We start with an antibody Fv modelled against the BRCT domain of DNA ligase from Protochlamydia amoebophila. Its heavy chain gathers around one target loop and the end of a helix, with the light chain resting alongside.

The target reads: FTNHAFQGKIFVLTGSLEHYTRQSAASLIKERGGKVSDSVSRKTNYVVAGAEPGSKLDKARTLGIPVLNEKEFISLCH

The starting design reads: VH: EVTLKESGPALVKPTQTLTLTCTFSGFPLDSDDIGLGWIRQPPGKALEWLANIYWDDDKFYNPSLKNRLTISKDTSKNQVVLTMTNMDPVDTATYYCARSGSYLSSVWGQGTMVTVSS VL: DIQMTQSPSSLSASVGDRVTITCLASEDINLYLAWYQQKPGKAPKLLIYAARNLQSGVPSRFSGSGSGTDYTLTISSLQPEDFATYYCQQGDWTRSTFGGGTKVEIK

A model of the two together, with the target as the first chain:
Amino acid sequence: FTNHAFQGKIFVLTGSLEHYTRQSAASLIKERGGKVSDSVSRKTNYVVAGAEPGSKLDKARTLGIPVLNEKEFISLCH
Amino acid sequence: EVTLKESGPALVKPTQTLTLTCTFSGFPLDSDDIGLGWIRQPPGKALEWLANIYWDDDKFYNPSLKNRLTISKDTSKNQVVLTMTNMDPVDTATYYCARSGSYLSSVWGQGTMVTVSS
Amino acid sequence: DIQMTQSPSSLSASVGDRVTITCLASEDINLYLAWYQQKPGKAPKLLIYAARNLQSGVPSRFSGSGSGTDYTLTISSLQPEDFATYYCQQGDWTRSTFGGGTKVEIK
Repeated sequence: FTNHAFQGKIFVLTGSLEHYTRQSAASLIKERGGKVSDSVSRKTNYVVAGAEPGSKLDKARTLGIPVLNEKEFISLCH
Repeated sequence: EVTLKESGPALVKPTQTLTLTCTFSGFPLDSDDIGLGWIRQPPGKALEWLANIYWDDDKFYNPSLKNRLTISKDTSKNQVVLTMTNMDPVDTATYYCARSGSYLSSVWGQGTMVTVSS
Repeated sequence: DIQMTQSPSSLSASVGDRVTITCLASEDINLYLAWYQQKPGKAPKLLIYAARNLQSGVPSRFSGSGSGTDYTLTISSLQPEDFATYYCQQGDWTRSTFGGGTKVEIK
């Protein structure tokens, strides 16, 4: 890994992931230079959606923001 | 329902300034994340993005046309205005207004054809 | 500046055929790609956003795939109403680039 893989990238986490807590997923992002936001905005680069994602998924669709499942998110971490 | 309507002159002479207005309804341009933009299409050619404007008055322009474009908004009238200076026959195109998100243009107006000729 | 190379520029196909259209980006665009359908005399219509996600109301025969620099729009069984020109768009909220378009003709 590089400490800069997510440099300048803003993530939003929503729903429940299978193998990671929200806190541990956020740590993976921050360790790679990324940021985590509580809300989806036009500046959001990725939404990571687990089970039962709420209104954040709808906003991601309206803005056209890529929505990643857990497997896709972990793949980006490598 | 969300609608967008372009208005402006159908014919412009070379060197003149084009002013196009997009009137929108069915959504407010007061959401931090939704913008309006302009895209043009010369007859028989591909789409070309021109400019976007957002609620916080952030403005973004196609770098190749930046010196010729100005975008502004009047949210009290639900309007976005594009001004393009020094028009040339190669600028003949259909001009579209579109609602823009982060990575897409979700709703488009019907377009307005602008011909640039003497 | 990111260049989008869309291919083919045109194709002919029969109703029921599987059609694929490709966009190649000059650098990794991280799924920041949308697909549009445009019929003659009409404005473009959004089909696919974020490379893979079907827009609401779009028939399920349309799908998007790809990652990195290589992206594909697939029509699994071409219908008469799919006669149109298709465009990809990459970009973010600050700027955007369209591909050159693919005209799909029946027969």

Every structure and binding effect here is computed, and none is measured. Numbering runs sequentially along each chain. Antibody residues are labelled heavy or light, and the rest belong to the target.

Look first at the target's R42. Heavy D56 and D58 form salt bridges with it, while heavy Y54 and light W93 lie against it. Nearby, heavy D33 pairs with K59. The third heavy loop follows the target from L63 to P66, where the light chain joins in.

The model suggests that our first design, heavy D33W/I34T/Y103W, leaves affinity far lower than before. Heavy D33 and Y103 both make hydrogen bonds in the starting complex, while heavy I34 only grazes T62 and L63. Tryptophan may disrupt those bonds, but the variant cannot be placed reliably, so we cannot single out a cause.

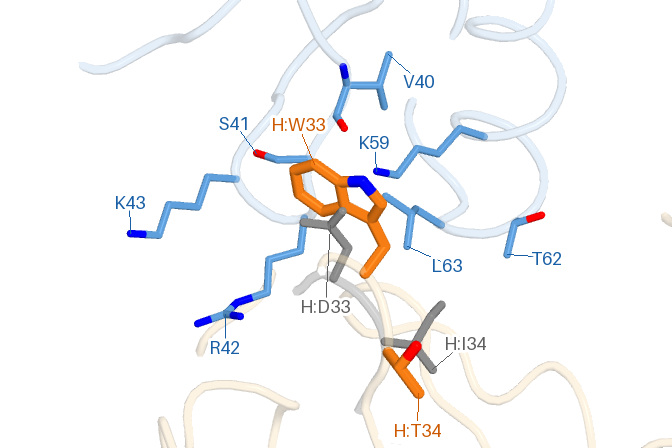
Heavy D33W/I34T is overlaid on the earlier pose near R42, K59 and L63, with old side chains gray, new ones orange and target residues blue. These views use one predicted model apiece and draw its polar contacts as dashes; the description keeps to bonds found in a majority of the models.

Here heavy D33Q/Y54E/G101F sharply lowers predicted binding, again leaving no dependable pose. It removes the charge facing K59 and the ring beside R42, and adds bulk near L63. Any of these could be responsible.

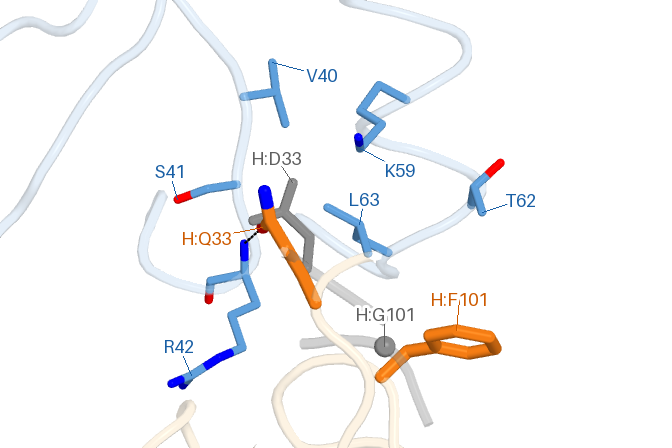
Heavy D33Q/G101F is shown near R42, K59 and L63.

As for heavy Y54L, the binder ends up binding far worse in the model, with no convincing placement. This single substitution suggests that R42 needs a flat aromatic face for its guanidinium group, which branched leucine cannot offer.

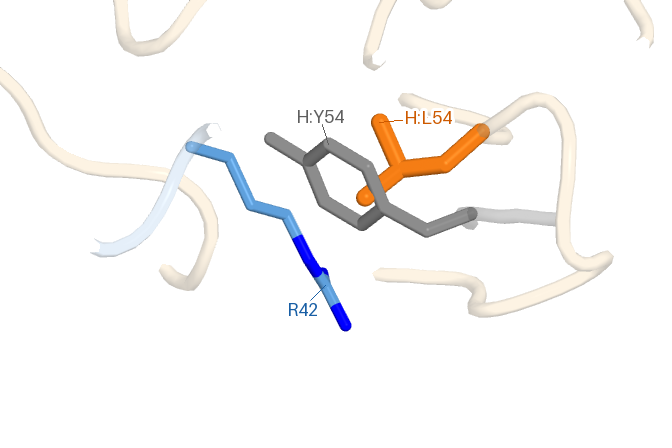
Heavy Y54L is shown beside R42.

With heavy W55H/D58E, predicted binding is enhanced. The histidine brushes R42, where tryptophan has no steady contact, and the longer glutamate keeps the salt bridge. Heavy D33 also gains a salt bridge to R42, although heavy D32 loses its backbone hydrogen bond there. The acids may now fit the arginine better. We cannot separate the substitutions, and both go forward in the current lead.

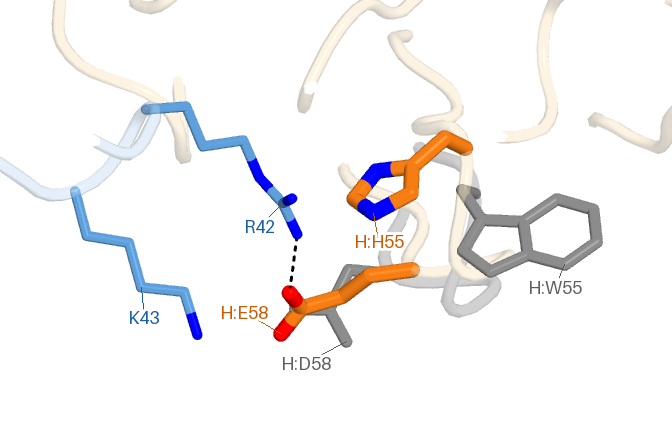
Heavy W55H/D58E is shown with R42 and K43.

The computed affinity with heavy G101L roughly equals that of the current lead. Leucine settles against L63, which glycine hardly reaches, but heavy D33 and S102 lose contacts with R42. The gains and losses may cancel, and glycine stays.

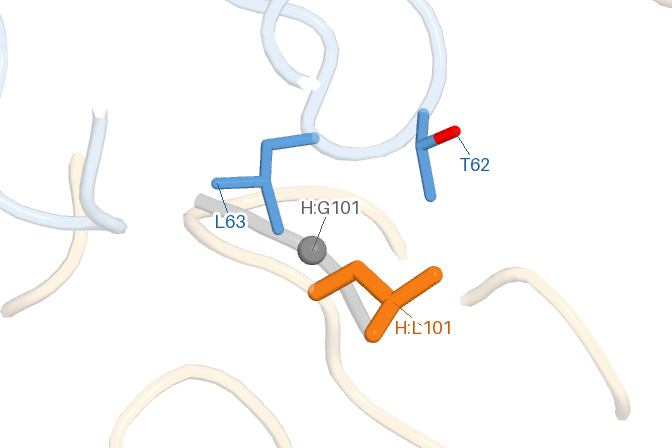
Heavy G101L is shown near T62 and L63.

Applied to the current lead, light Y49D is about neutral for modelled binding. This framework tyrosine rests on R61 and G64, while aspartate only skims them and forms no salt bridge. The ring's packing seems to contribute little, but the lead is unchanged.

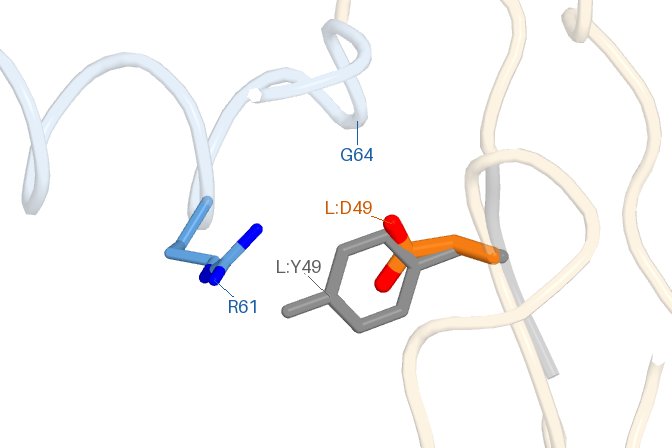
Light Y49D is shown with R61 and G64.

The model suggests that heavy Y54W with light T94S leaves affinity lower than before. Tryptophan lies against R42 as tyrosine does, and light position 94 has no lasting contact either way. Hydrogen bonds shift around heavy Y103, and light Y32 loses one to T44, but the contacts give no clear explanation.

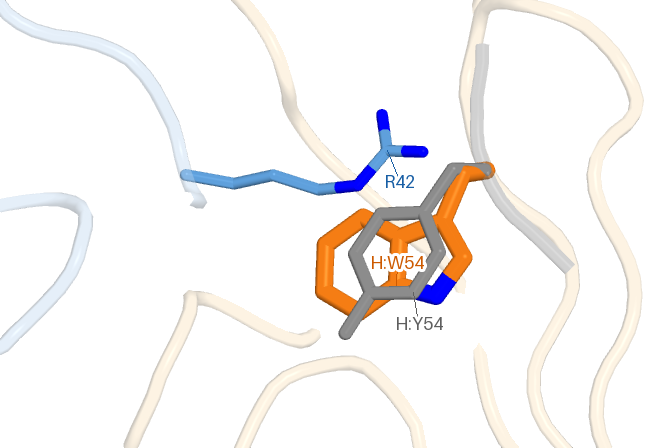
Heavy Y54W is shown beside R42.

Here light Y32R raises predicted binding and joins the current lead. Arginine keeps the packing against P66 but gives up tyrosine's hydrogen bonds to T44 and N45, and heavy D33 loses its salt bridge to K59. These contacts do not account for the gain.

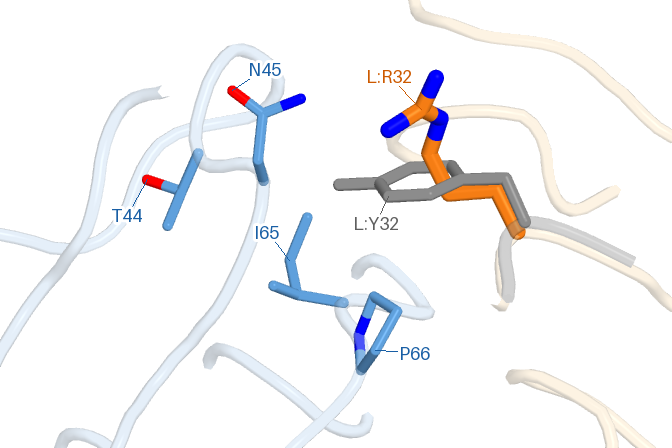
Light Y32R is shown with T44, N45 and P66.

As for heavy D30T/Y54W/G101L, the binder is expected to bind better, and all three substitutions go forward. Heavy position 30 stays off the target, tryptophan covers R42, and leucine adds nonpolar contact with L63. Heavy D33 regains K59, and light N30 now meets Y46. Neither the tryptophan nor the leucine comes with a gain in its earlier design, so the threonine or the changed surroundings may matter.

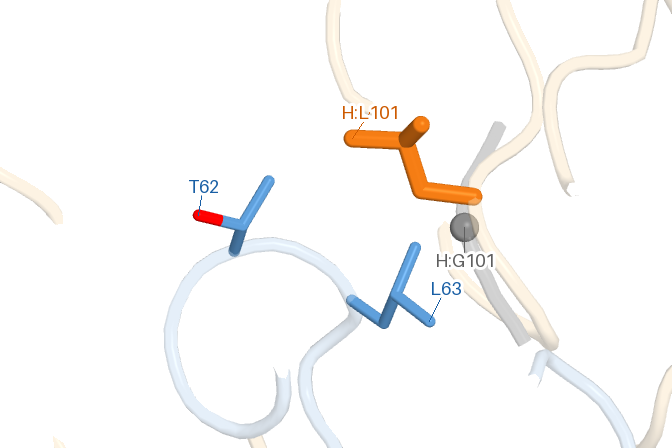
Heavy G101L is shown beside T62 and L63.

With heavy W54D/E58H and light A50W, predicted binding is greatly diminished, and no reliable pose emerges. The design strips R42 of an aromatic neighbour and an acidic partner, and puts a large ring where alanine fits against P66. Both lost contacts and crowding are plausible causes.

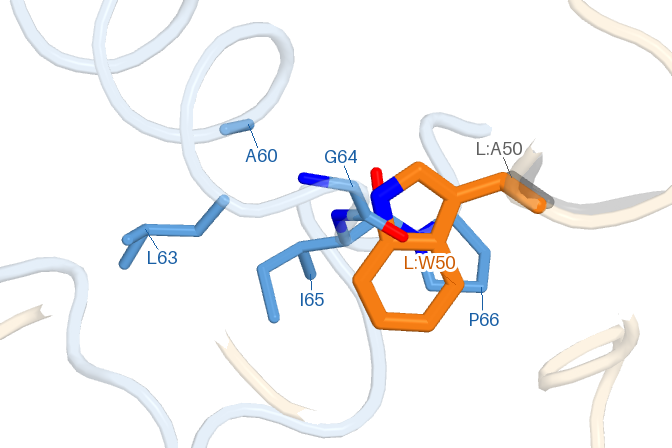
Light A50W is overlaid on the earlier pose near G64, I65 and P66.

The modelled affinity from heavy E58Q with light N30E about matches that of the current lead. Glutamine gives up a salt bridge to R42, while the new glutamate trades a hydrogen bond to Y46 for a salt bridge to K9. One ion pair may offset the other, and neither substitution is kept.

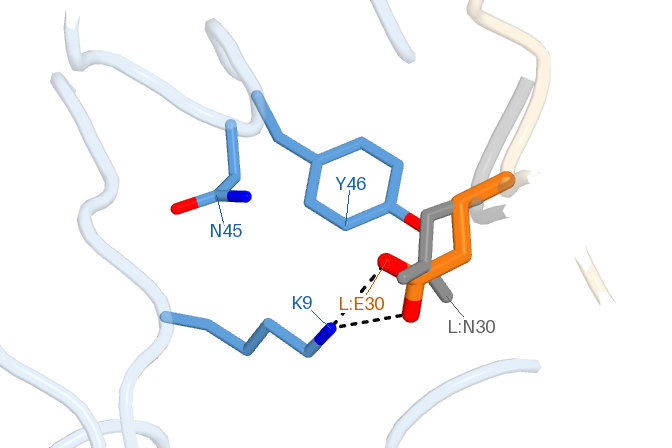
Light N30E is shown with K9, N45 and Y46.

Applied to the current lead, heavy L101V/S102W strongly disfavors predicted binding. Valine still meets L63, but tryptophan drops serine's hydrogen bond to that residue and spreads across G64, I65 and P66. Heavy Y103 loses its hold on G64, and heavy D33 its salt bridge to R42. The large ring probably displaces its neighbours, though it is not tested alone.

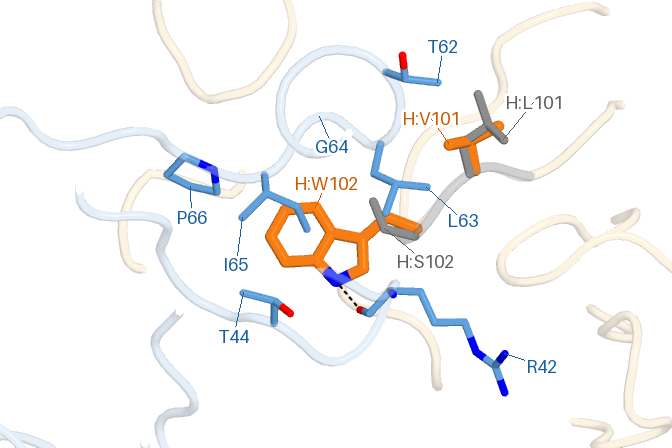
Heavy L101V/S102W is shown with R42 and the stretch from T62 to P66.

The model suggests that heavy L101I leaves affinity about where it is. Isoleucine meets L63 just as leucine does, so this patch seems to accept either shape. Leucine stays.

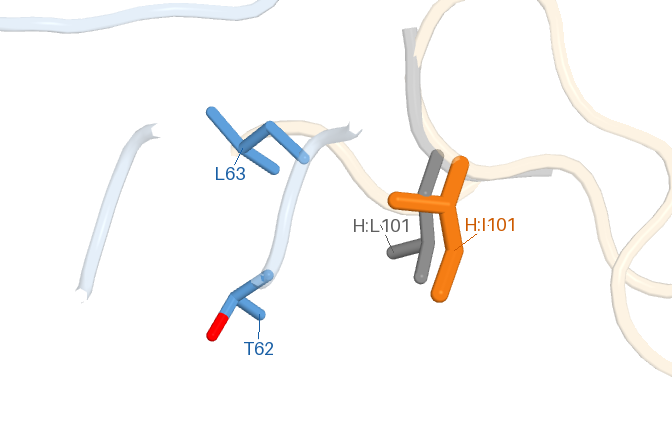
Heavy L101I is shown near T62 and L63.

Here light I29V keeps computed binding steady. Neither side chain has a persistent contact with the target, and the lead is unchanged.

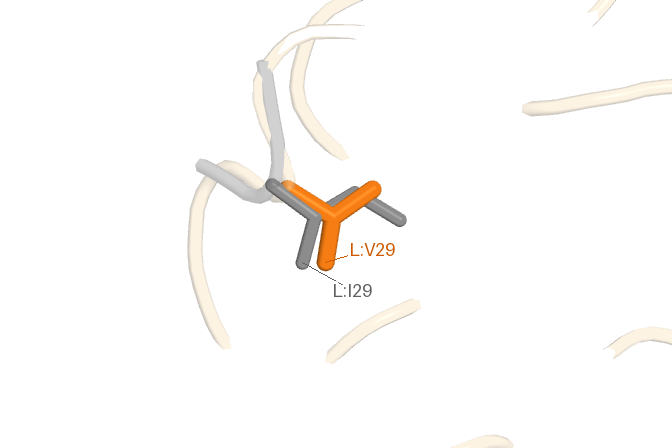
Light I29V is shown with no target residue nearby.

As for heavy Y103P with light R32Q, the binder ends up binding worse in the prediction. Proline loses tyrosine's packing and hydrogen bond at G64. In the current lead, light R32 donates hydrogen bonds to the backbone of R42 and T44, whereas the shorter glutamine merely brushes N45 and P66. Heavy S102 loses contacts too, so a looser grip on the target backbone is a likely explanation.

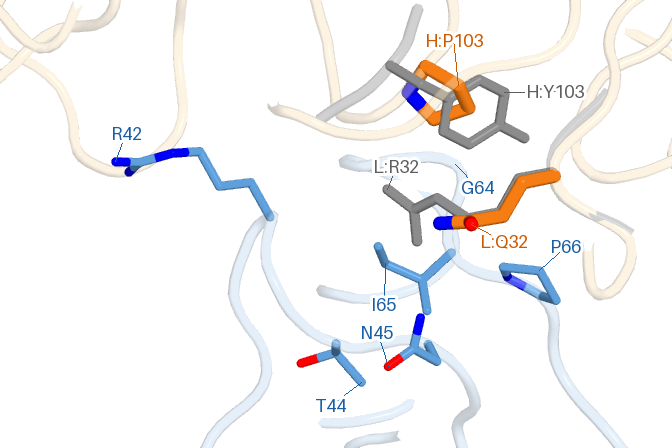
Heavy Y103P and light R32Q are shown with R42, T44, G64 and P66.

With heavy S31T, modelled binding is preserved. Neither serine nor threonine engages the target steadily, and serine stays.

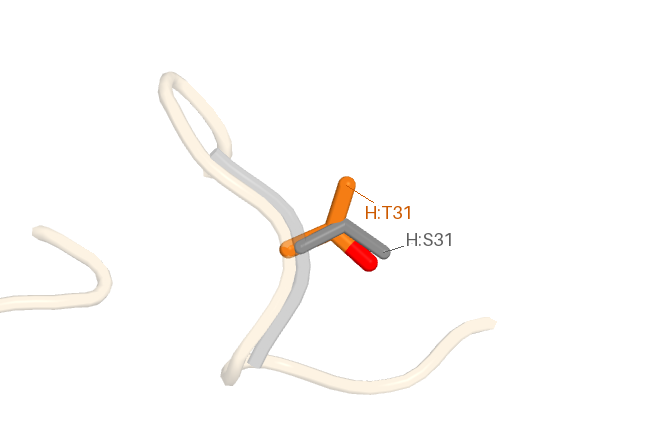
Heavy S31T is shown with no target residue nearby.

The predicted affinity with light L31Y is level with that of the current lead. Tyrosine extends leucine's contact with P66 to Y46 and L68, while light N30 slips off K9. Covering more surface brings no clear gain, and leucine stays.

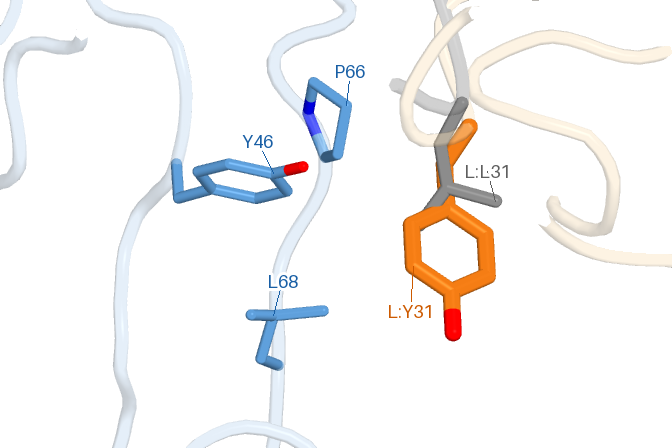
Light L31Y is shown with Y46, P66 and L68.

Applied to the current lead, heavy S31T/S105L is neutral for computed binding. Neither position holds a contact before or after, and although heavy L104 now leans on G64, the lead is unchanged.

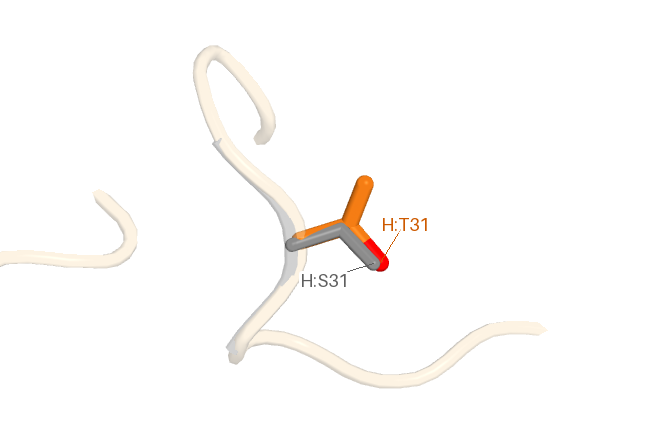
Heavy S31T is shown with no target residue close enough to draw.

The best design overall therefore carries heavy D30T/Y54W/W55H/D58E/G101L and light Y32R, and it is predicted to bind far better than the start.

Its sequence reads: VH: EVTLKESGPALVKPTQTLTLTCTFSGFPLTSDDIGLGWIRQPPGKALEWLANIWHDDEKFYNPSLKNRLTISKDTSKNQVVLTMTNMDPVDTATYYCARSLSYLSSVWGQGTMVTVSS VL: DIQMTQSPSSLSASVGDRVTITCLASEDINLRLAWYQQKPGKAPKLLIYAARNLQSGVPSRFSGSGSGTDYTLTISSLQPEDFATYYCQQGDWTRSTFGGGTKVEIK

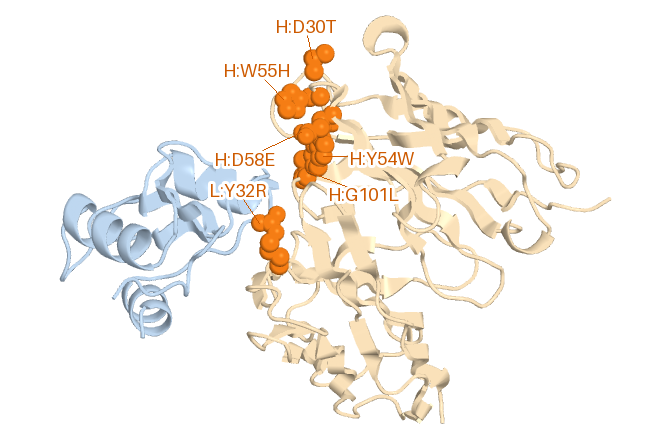
The final complex shows the target in pale blue and the binder in pale orange, with substituted side chains as orange spheres.

So what does this target want? Above all, the predictions favor surrounding R42 with acids at heavy positions 33, 56 and 58, and with aromatic rings at heavy 54 and light 93. Along L63 and G64, they favor a small polar residue at heavy 102 and tyrosine at heavy 103, with either leucine or isoleucine accepted at heavy 101. Beside P66, they prefer arginine to tyrosine at light 32, where it can also reach the target backbone.

The clearest thing to avoid is losing the ring at heavy 54. Designs that replace heavy D33 or Y103, or put tryptophan at heavy 102 or light 50, also fare poorly in the model, though each carries other substitutions. Extra packing at the edge and conservative changes away from the interface bring little predicted benefit.